# Nanobody substitutions at the surface of a CHC2 zinc finger domain

The nanobody (VHH) covered a surface formed mainly by the strands and adjoining loops of a bacterial CHC2 zinc finger domain-containing protein. On this surface, aromatic and aliphatic side chains lay among glycines and charged residues.

Target sequence: KSPIEEIIGEHVQLRNSGGGNLKGICPFHDEKSPSLSVSPPRGLYYCFGCQAGGDVTRFLRDIEHLDFSEAVERLASRANITLR

Starting nanobody sequence: QVQLQESGGGLVQPGGSLRLSCAASGFTSDDYWMGWFRQAPGKEREFVAASEGDGGSTNYADSVKGRFTISTDNAKNTVYLQMNSLNSGDTAVYYCAAIVFTEYDRYGGEFKPYWGQGTQVTVSS

Folding the sequences together gives this model.
């Protein structure tokens, strides 16, 4: 299990913003205001400042510069560590 | 199918106010985020304000914080931008945008935002 909140939270300090959403400073562009929104129930994020957005796999691809297969492999490795 | 129609732009004196409206049609659910962007001549389009939907927060660009207020009327699928204390730096075409969560393309890994046609706001003395 690799919820988007855990993974994004390792790269971005997230805070509750109401309505089940989380908010943080977007790591994909230079801005100090929190413009990144994360919806854990939908498994999606979106930044209004630079329009980056997607699911957890997309986030890993962008933040760690991985391709799709590498991102899936990273998620699988996390699940194995958690299940130890 | 989703269509966005802006209105309310115009000519206004410095210090004045305008209220922009964006009416959305074609939504099949309430599962979307809406916002406003603007583009002045010769500049890149920039974020102005966004609403995160039901129960969520609002976000503002630093340049408009405290002067602009975004609000919604969910019964009409309409988002508003109240613009107060306008100055010449606010002159631009203002665009409404929407992100519909049920239309996320997992294969492409991206959202496909909808854009309105824009409404001109001009602040001049």
């Amino acid at each position: 299990k690799s919820p988007i909140e855990e993974i994004i939270g390792e790269h971005v300090q997230l805070r509750n913003s109401g309505g089940g959403n989380l908010k943080g400073i977007c790591p994909f562009h230079d801005e100090k205001s929190p413009s990144l929104s994360v919806s854990p129930p939908r498994g999606l994020y979106y930044c209004f400042g630079c329009q980056a957005g997607g699911d957890v796999t997309r986030f890993l691809r962008d933040i760690e510069h991985l391709d799709f297969s590498e991102a899936v492999e990273r998620l699988a490795s996390r699940a194995n560590i958690t299940l130890r | 199918q989703v269509q966005l129609q802006e209105s309310g732009g115009g000519l206004v004196q410095p210090g004045g106010s305008l209220r922009l409206s964006c009416a959305a049609s074609g939504f099949t659910s309430d599962d979307y985020w809406m916002g406003w962007f603007r583009q002045a001549p010769g500049k890149e389009r920039e974020f102005v304000a966004a609403s995160e939907g039901d129960g969520g927060s609002t976000n503002y660009a630093d340049s408009v914080k405290g002067r602009f207020t975004i609000s919604t009327d969910n019964a009409k699928n309409t988002v508003y931008l109240q613009m107060n204390s306008l100055n010449s730096g606010d002159t631009a075409v203002y665009y409404c945008a929407a992100i519909v969560f049920t239309e996320y393309d997992r294969y492409g890994g991206e959202f496909k935002p909808y854009w309105g046609q824009g409404t001109q706001v001009t602040v001049s003395s």

All structures and effects on binding were computed predictions, and none was measured. Residues were numbered sequentially along each chain, not by an antibody scheme.

In the starting model, binder W33, F47, A50 and I99 covered the target's aromatic pair, Y46 and F48. Binder F101, Y104 and F111, from CDR3, lay against target L44. Salt bridges joined binder D31 to target R42 and binder R106 to target D55. Each mutant was made from the running best nanobody and compared with it.

1. F101Y with F111Y, both in CDR3, was expected to enhance affinity. Binder residue 101 kept target L44, exchanged R42 for G54 and formed a hydrogen bond to D55. Binder residue 111 added target Y45 to its contacts with L44, Y46 and G53. The pose shifted, bringing binder D30 and E52 against target R42. Tyrosine may have suited this partly polar patch by adding a hydroxyl while preserving the ring. Both substitutions were carried forward.

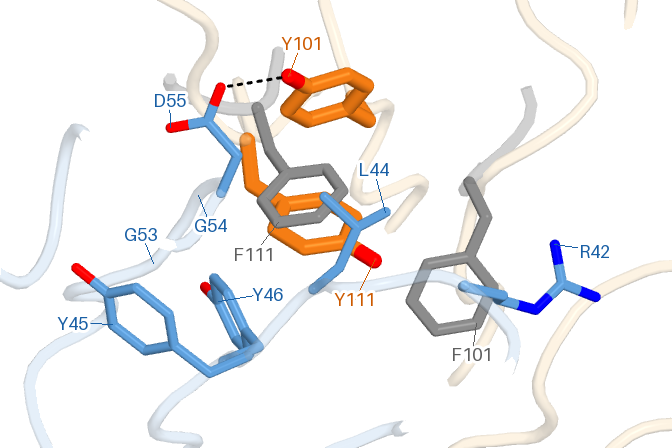
F101Y and F111Y near target R42, L44, Y46 and D55, with old side chains in gray, new ones in orange and target residues in blue. In every panel, a dashed line is a polar contact in that particular model; the description keeps to bonds found in a majority of the models.

2. D54P, R106W and Y111L together had a negative predicted effect. Binder L111 retained target L44 and Y46 but lost Y45 and G53, suggesting that leucine covered the patch less fully than a ring. Binder W106 settled against target G43, L44 and D55, while binder P54 made no lasting contact. The pose moved, separating binder D30 and E52 from target R42, and the running best was unchanged.

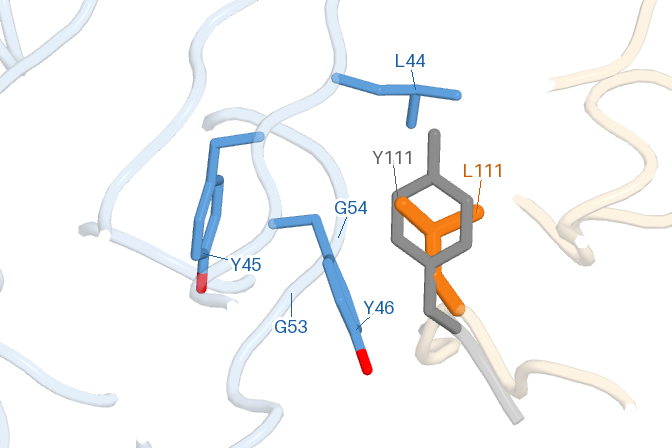
Y111L beside target L44, Y45, Y46, G53 and G54.

3. The combination of G55S, Y107G and P113N was predicted to be advantageous. In CDR3, proline 113 had only grazed target Q51, whereas asparagine formed hydrogen bonds to target Y46 and Q51. Its amide, both donor and acceptor, plausibly contributed, although its effect was not isolated. Binder S55 lightly touched target G19 and R42, and binder residue 107 lost a backbone hydrogen bond to target R61. This mutant became the running best.

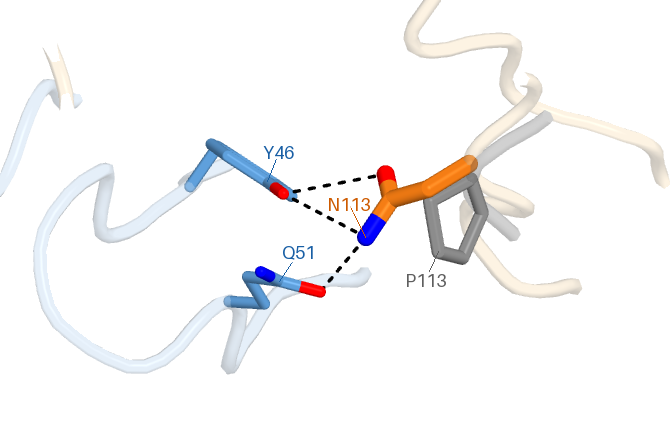
P113N beside target Y46 and Q51.

4. G53N, S57L and Y101K were expected to reduce affinity sharply. Previously, the backbone of binder G53 had hydrogen-bonded to target R42, binder S57 had bonded to the backbone of target G18, and binder Y101 had rested on target L44 and G54. The mutant could not be placed reliably, so its contacts were unknown. Lysine may have been a poor replacement for the ring.

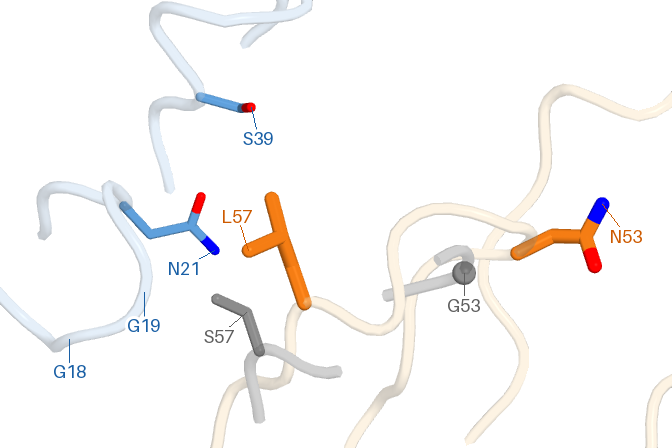
S57L and G53N near target G18, G19, N21 and S39.

5. For W33V with E52L, the predicted effect was strongly negative. W33 in CDR1 had lain against target S37 and F48, and E52 in CDR2 had made a hydrogen bond to target N21 and a salt bridge to R42. No dependable pose emerged. Loss of the broad indole ring, the negative charge or both could have been responsible.

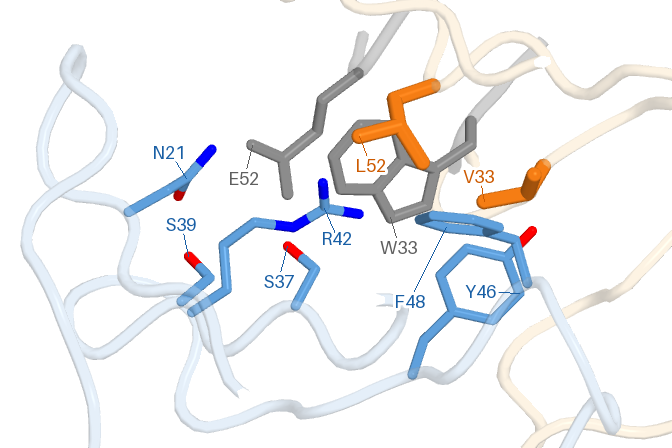
E52L and W33V near target N21, S37, R42 and F48.

6. D54H, S57W and Y111K were predicted to be highly damaging. Binder D54 had only brushed target R42, but binder S57 had bonded to target G18, and binder Y111 had covered target L44, Y46, G53 and G54. The mutant's placement was uncertain. A charge on that largely nonpolar patch, or added bulk beside target G18, may have been hard to accommodate.

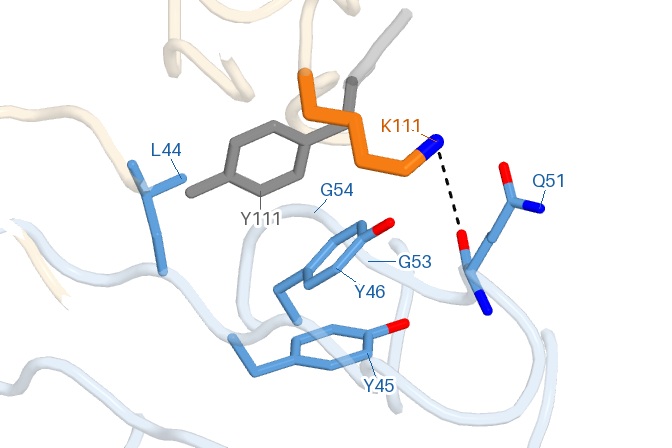
Y111K beside target L44, Y46, G53 and G54.

7. Pairing G108I with Y111T was expected to reduce affinity greatly. Binder T111 still reached target Y46 and G53 but no longer L44 or G54, consistent with threonine being too short to span the patch. Binder I108 gained target F68 in place of a marginal contact with D55. Elsewhere, CDR2 lost hydrogen bonds to target R42 and G18.

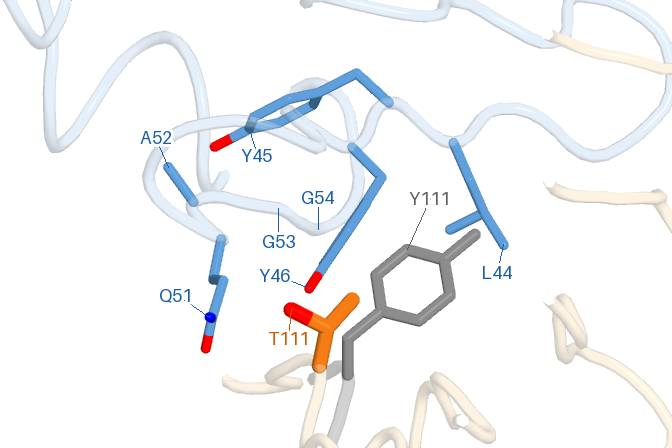
Y111T with target L44, Y46, G53 and G54.

8. I99L with Y111D had a large negative predicted effect. Binder I99 had contacted target Y46 and F48, next to the patch beneath binder Y111, and the mutant yielded no trustworthy pose. Aspartate removed a ring and would probably be costly to bury, although the altered branching at binder position 99 may also have mattered.

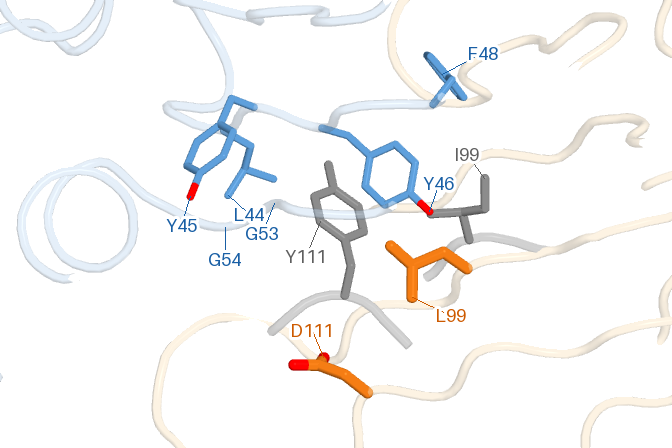
Y111D and I99L, overlaid on the earlier design's pose, near target L44, Y46 and F48.

9. S57L and I99P were predicted to be severely damaging. Binder residue 57 traded its hydrogen bond to the backbone of target G18 for packing against N21. Binder P99 kept target Y46 but lost F48, and the backbone bond from binder G53 to target R42 disappeared. Proline's short reach and constrained backbone may have fitted the aromatic pair poorly.

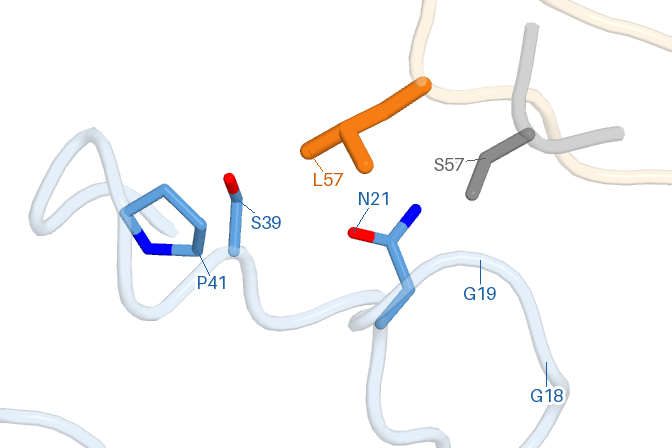
S57L near target G18, G19, N21, S39 and P41.

10. A large reduction in affinity was expected from D31L, A50Q and G53N. Binder D31 had formed a salt bridge with target R42, binder A50 had sat against target F48, and binder G53 had bonded to target R42 through its backbone. With no reliable model of the mutant complex, the lost charge and crowding by glutamine remained only possible explanations.

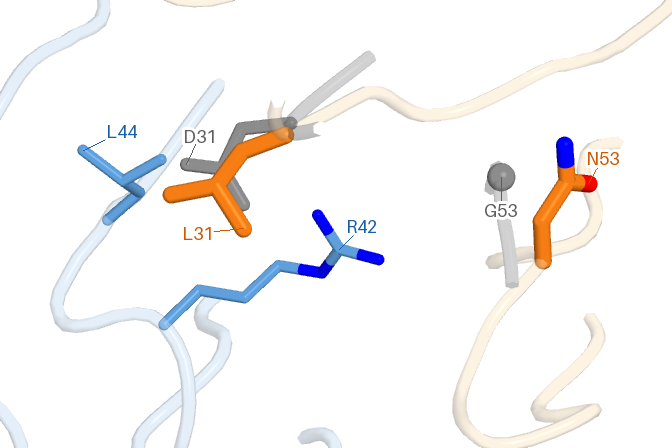
D31L and G53N beside target R42 and L44.

11. The predicted effect of D54R with I99Y was strongly negative. The binding geometry could not be established. Arginine placed a positive charge where binder D54 had lightly touched target R42, which may have caused repulsion. Tyrosine may also have been too large for the space that binder I99 had occupied against target Y46 and F48.

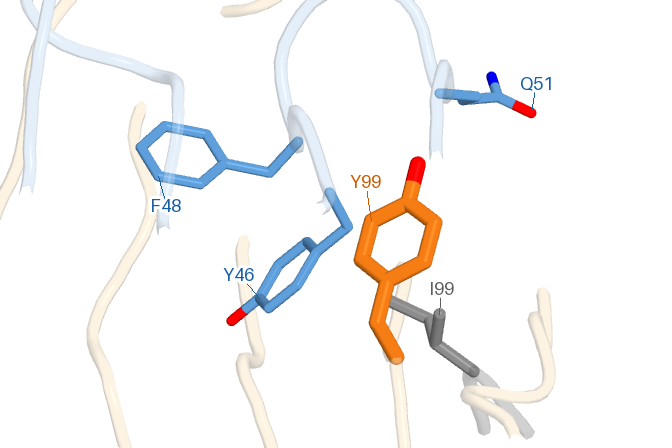
I99Y beside target Y46, F48 and Q51.

12. G53N with S57A, both in CDR2, was expected to enhance affinity. Binder N53 preserved the backbone hydrogen bond to target R42, while binder A57 lay against target N21 instead of bonding to G18. These contacts did not clearly explain the gain. The result did suggest that the earlier losses involving G53N had depended on the accompanying substitutions. This mutant became the running best.

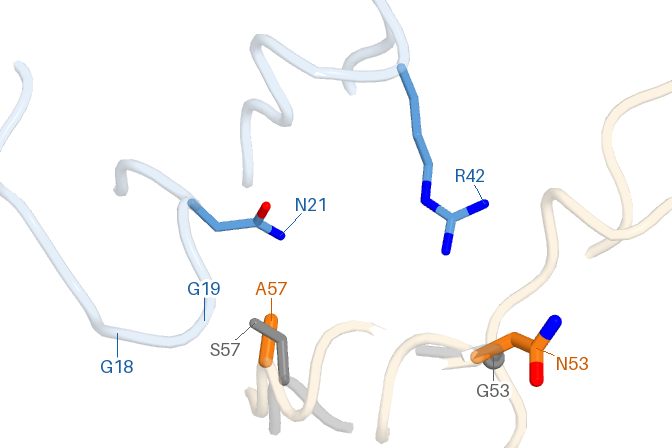
S57A and G53N near target G18, G19, N21 and R42.

13. T102D and E103P were predicted to be tolerated, with essentially no change in affinity. Neither CDR3 position made a persistent target contact before or after. Further along the loop, the backbone of binder G107, G108 and G109 gained hydrogen bonds to target R61, R58 and D55, respectively, while binder Y111 lost target G54. The running best was retained.

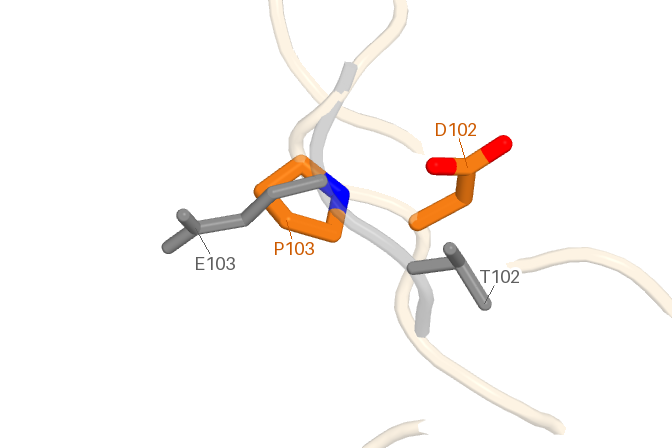
T102D and E103P, with no target residue close enough to be drawn.

14. For D31N, D105Y and E110K, the predicted effect was neutral. Binder N31 stayed against target L44 but gave up the salt bridge to R42. Binder residue 110, previously without a stable partner, reached target R58, and binder residue 105 remained unengaged. New CDR3 contacts with target D55 may have offset the lost salt bridge, or that bridge may have mattered little. The substitutions were not kept.

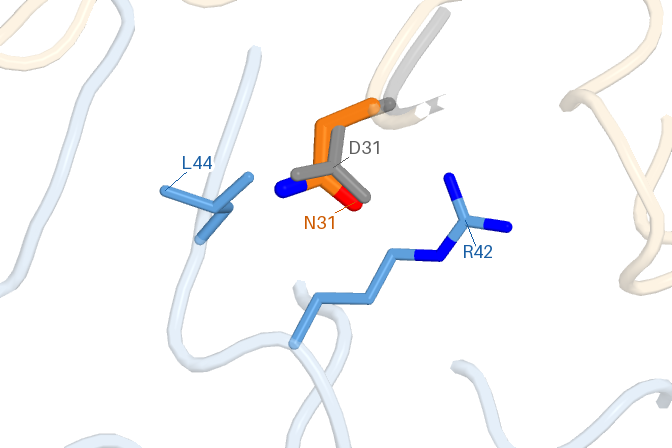
D31N beside target R42 and L44.

15. Y101D with Y111L was predicted to be very damaging. Between them, the binder's tyrosines had covered target L44, Y46, G53 and G54, and without them no convincing pose was found. Glycines leave the backbone exposed, so this stretch of the target probably suited flat rings better than a short acid and a branched aliphatic chain.

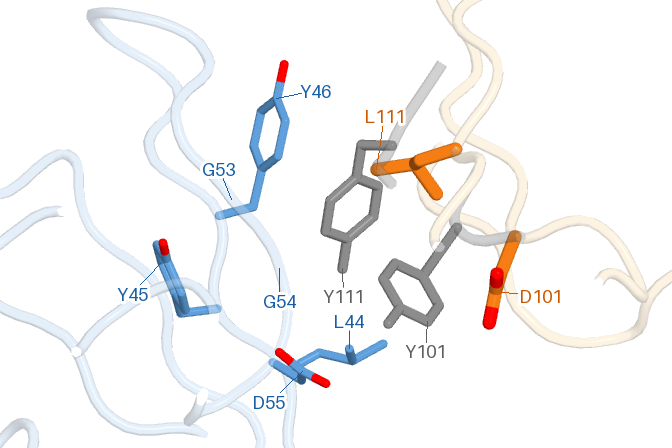
Y111L and Y101D, overlaid on the earlier design's pose, near target L44, Y46, G53 and G54.

16. A57N, N59I and I99Y were expected to reduce affinity substantially. Binder A57 had contacted target N21, while binder N59 and I99 had both rested on target F48. The mutant's position on the target was unresolved. I99Y again accompanied a large loss, consistent with crowding at the aromatic pair, but the CDR2 substitutions could not be excluded.

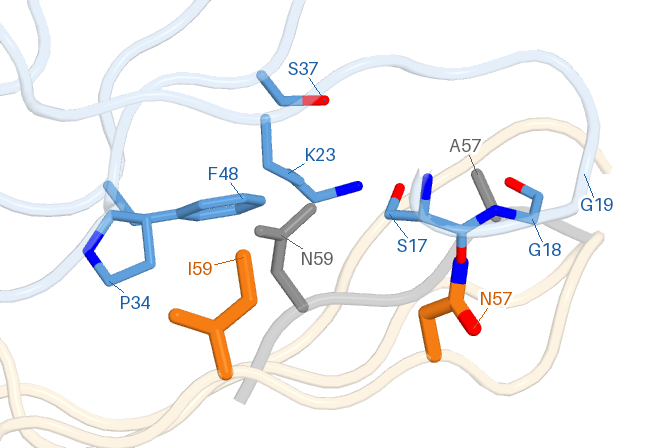
N59I and A57N near target G18, K23, S37 and F48.

17. N53W, Y101D and Y111H produced a strongly negative predicted effect. The backbone of binder N53 had bonded to target R42, and the binder's tyrosines had spanned target L44, Y46, G53 and G54. New contacts could not be assigned with confidence. Histidine's smaller, more polar ring may have been insufficient alongside aspartate, and tryptophan added considerable bulk to CDR2.

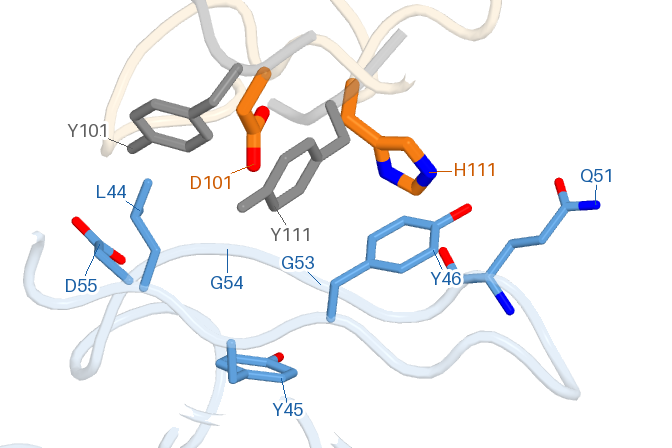
Y111H and Y101D, overlaid on the earlier design's pose, near target L44, Y46, G54 and D55.

18. I99L, Y111F and N113V were predicted to be highly damaging. Binder L99 kept target Y46 and F48, and binder F111 kept the tyrosine's contacts while adding target L44. Binder V113, however, only skimmed target Y46 and Q51, to which asparagine had hydrogen-bonded. Loss of those bonds was the most visible explanation, although subtler effects of the conservative substitutions remained possible.

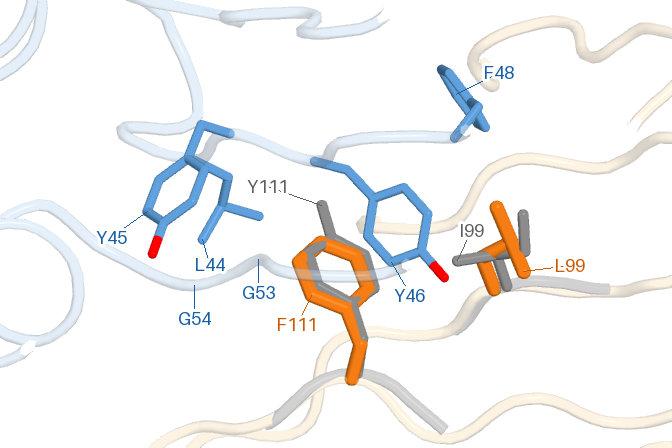
Y111F and I99L beside target L44, Y46, F48, G53 and G54.

19. A50F with N59R was expected to reduce affinity greatly. Both CDR2 positions remained against target F48, and binder R59 also reached target K23 and hydrogen-bonded to the backbone of P34. However, binder W33 lost target S37, and binder D62 lost its hydrogen bond to target S33. The larger side chains may have displaced their neighbours, and arginine may have been repelled by target K23.

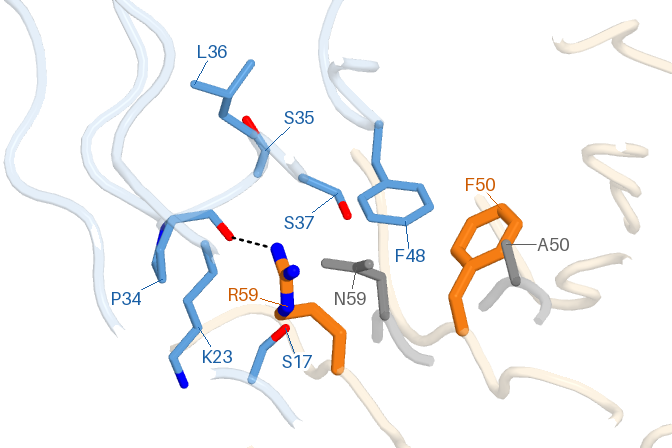
N59R and A50F near target K23, P34, S37 and F48.

The best design overall was mutant 12, which carried G53N, G55S, S57A, F101Y, Y107G, F111Y and P113N. It was predicted to bind far better than the starting nanobody, and its interface was modelled with moderate confidence.

Final nanobody sequence: QVQLQESGGGLVQPGGSLRLSCAASGFTSDDYWMGWFRQAPGKEREFVAASENDSGATNYADSVKGRFTISTDNAKNTVYLQMNSLNSGDTAVYYCAAIVYTEYDRGGGEYKNYWGQGTQVTVSS

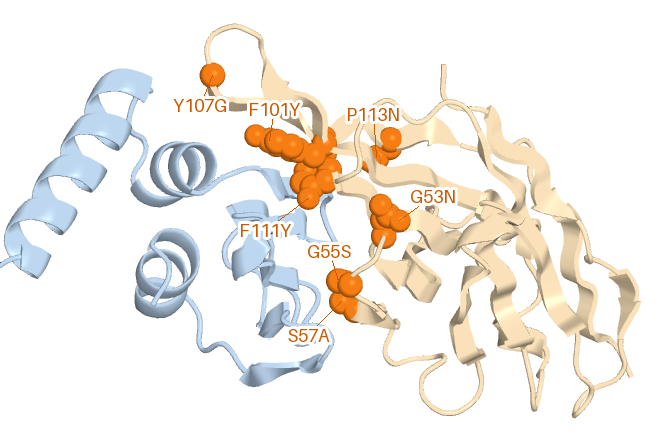
The final complex, with the target in pale blue, the binder in pale orange and side chains that differ from the start as orange spheres.

Because substitutions were always made in groups, the preferences of individual positions could only be inferred. The predictions favored tyrosines at binder positions 101 and 111, over target L44, Y46, G53 and G54, and a hydrogen-bonding asparagine at binder position 113, beside target Y46 and Q51. Around target F48, they favored retaining the binder's aromatic W33, small A50, polar N59 and branched I99. Target R42 was engaged by the binder's acidic E52 and D31 and by the backbone of binder D30 and N53, although a mutant with neutral N31 was tolerated. A small side chain was preferred at binder position 57, near target N21, while binder positions 102, 103, 105 and 110 accepted change without predicted benefit.

The predictions disfavored combinations that removed the CDR3 tyrosine rings, put charges in their place, enlarged the side chains around target F48, or made binder position 52 or 113 nonpolar. Overall, they favored preserving the close aromatic packing and adding hydrogen-bonding groups at its edge.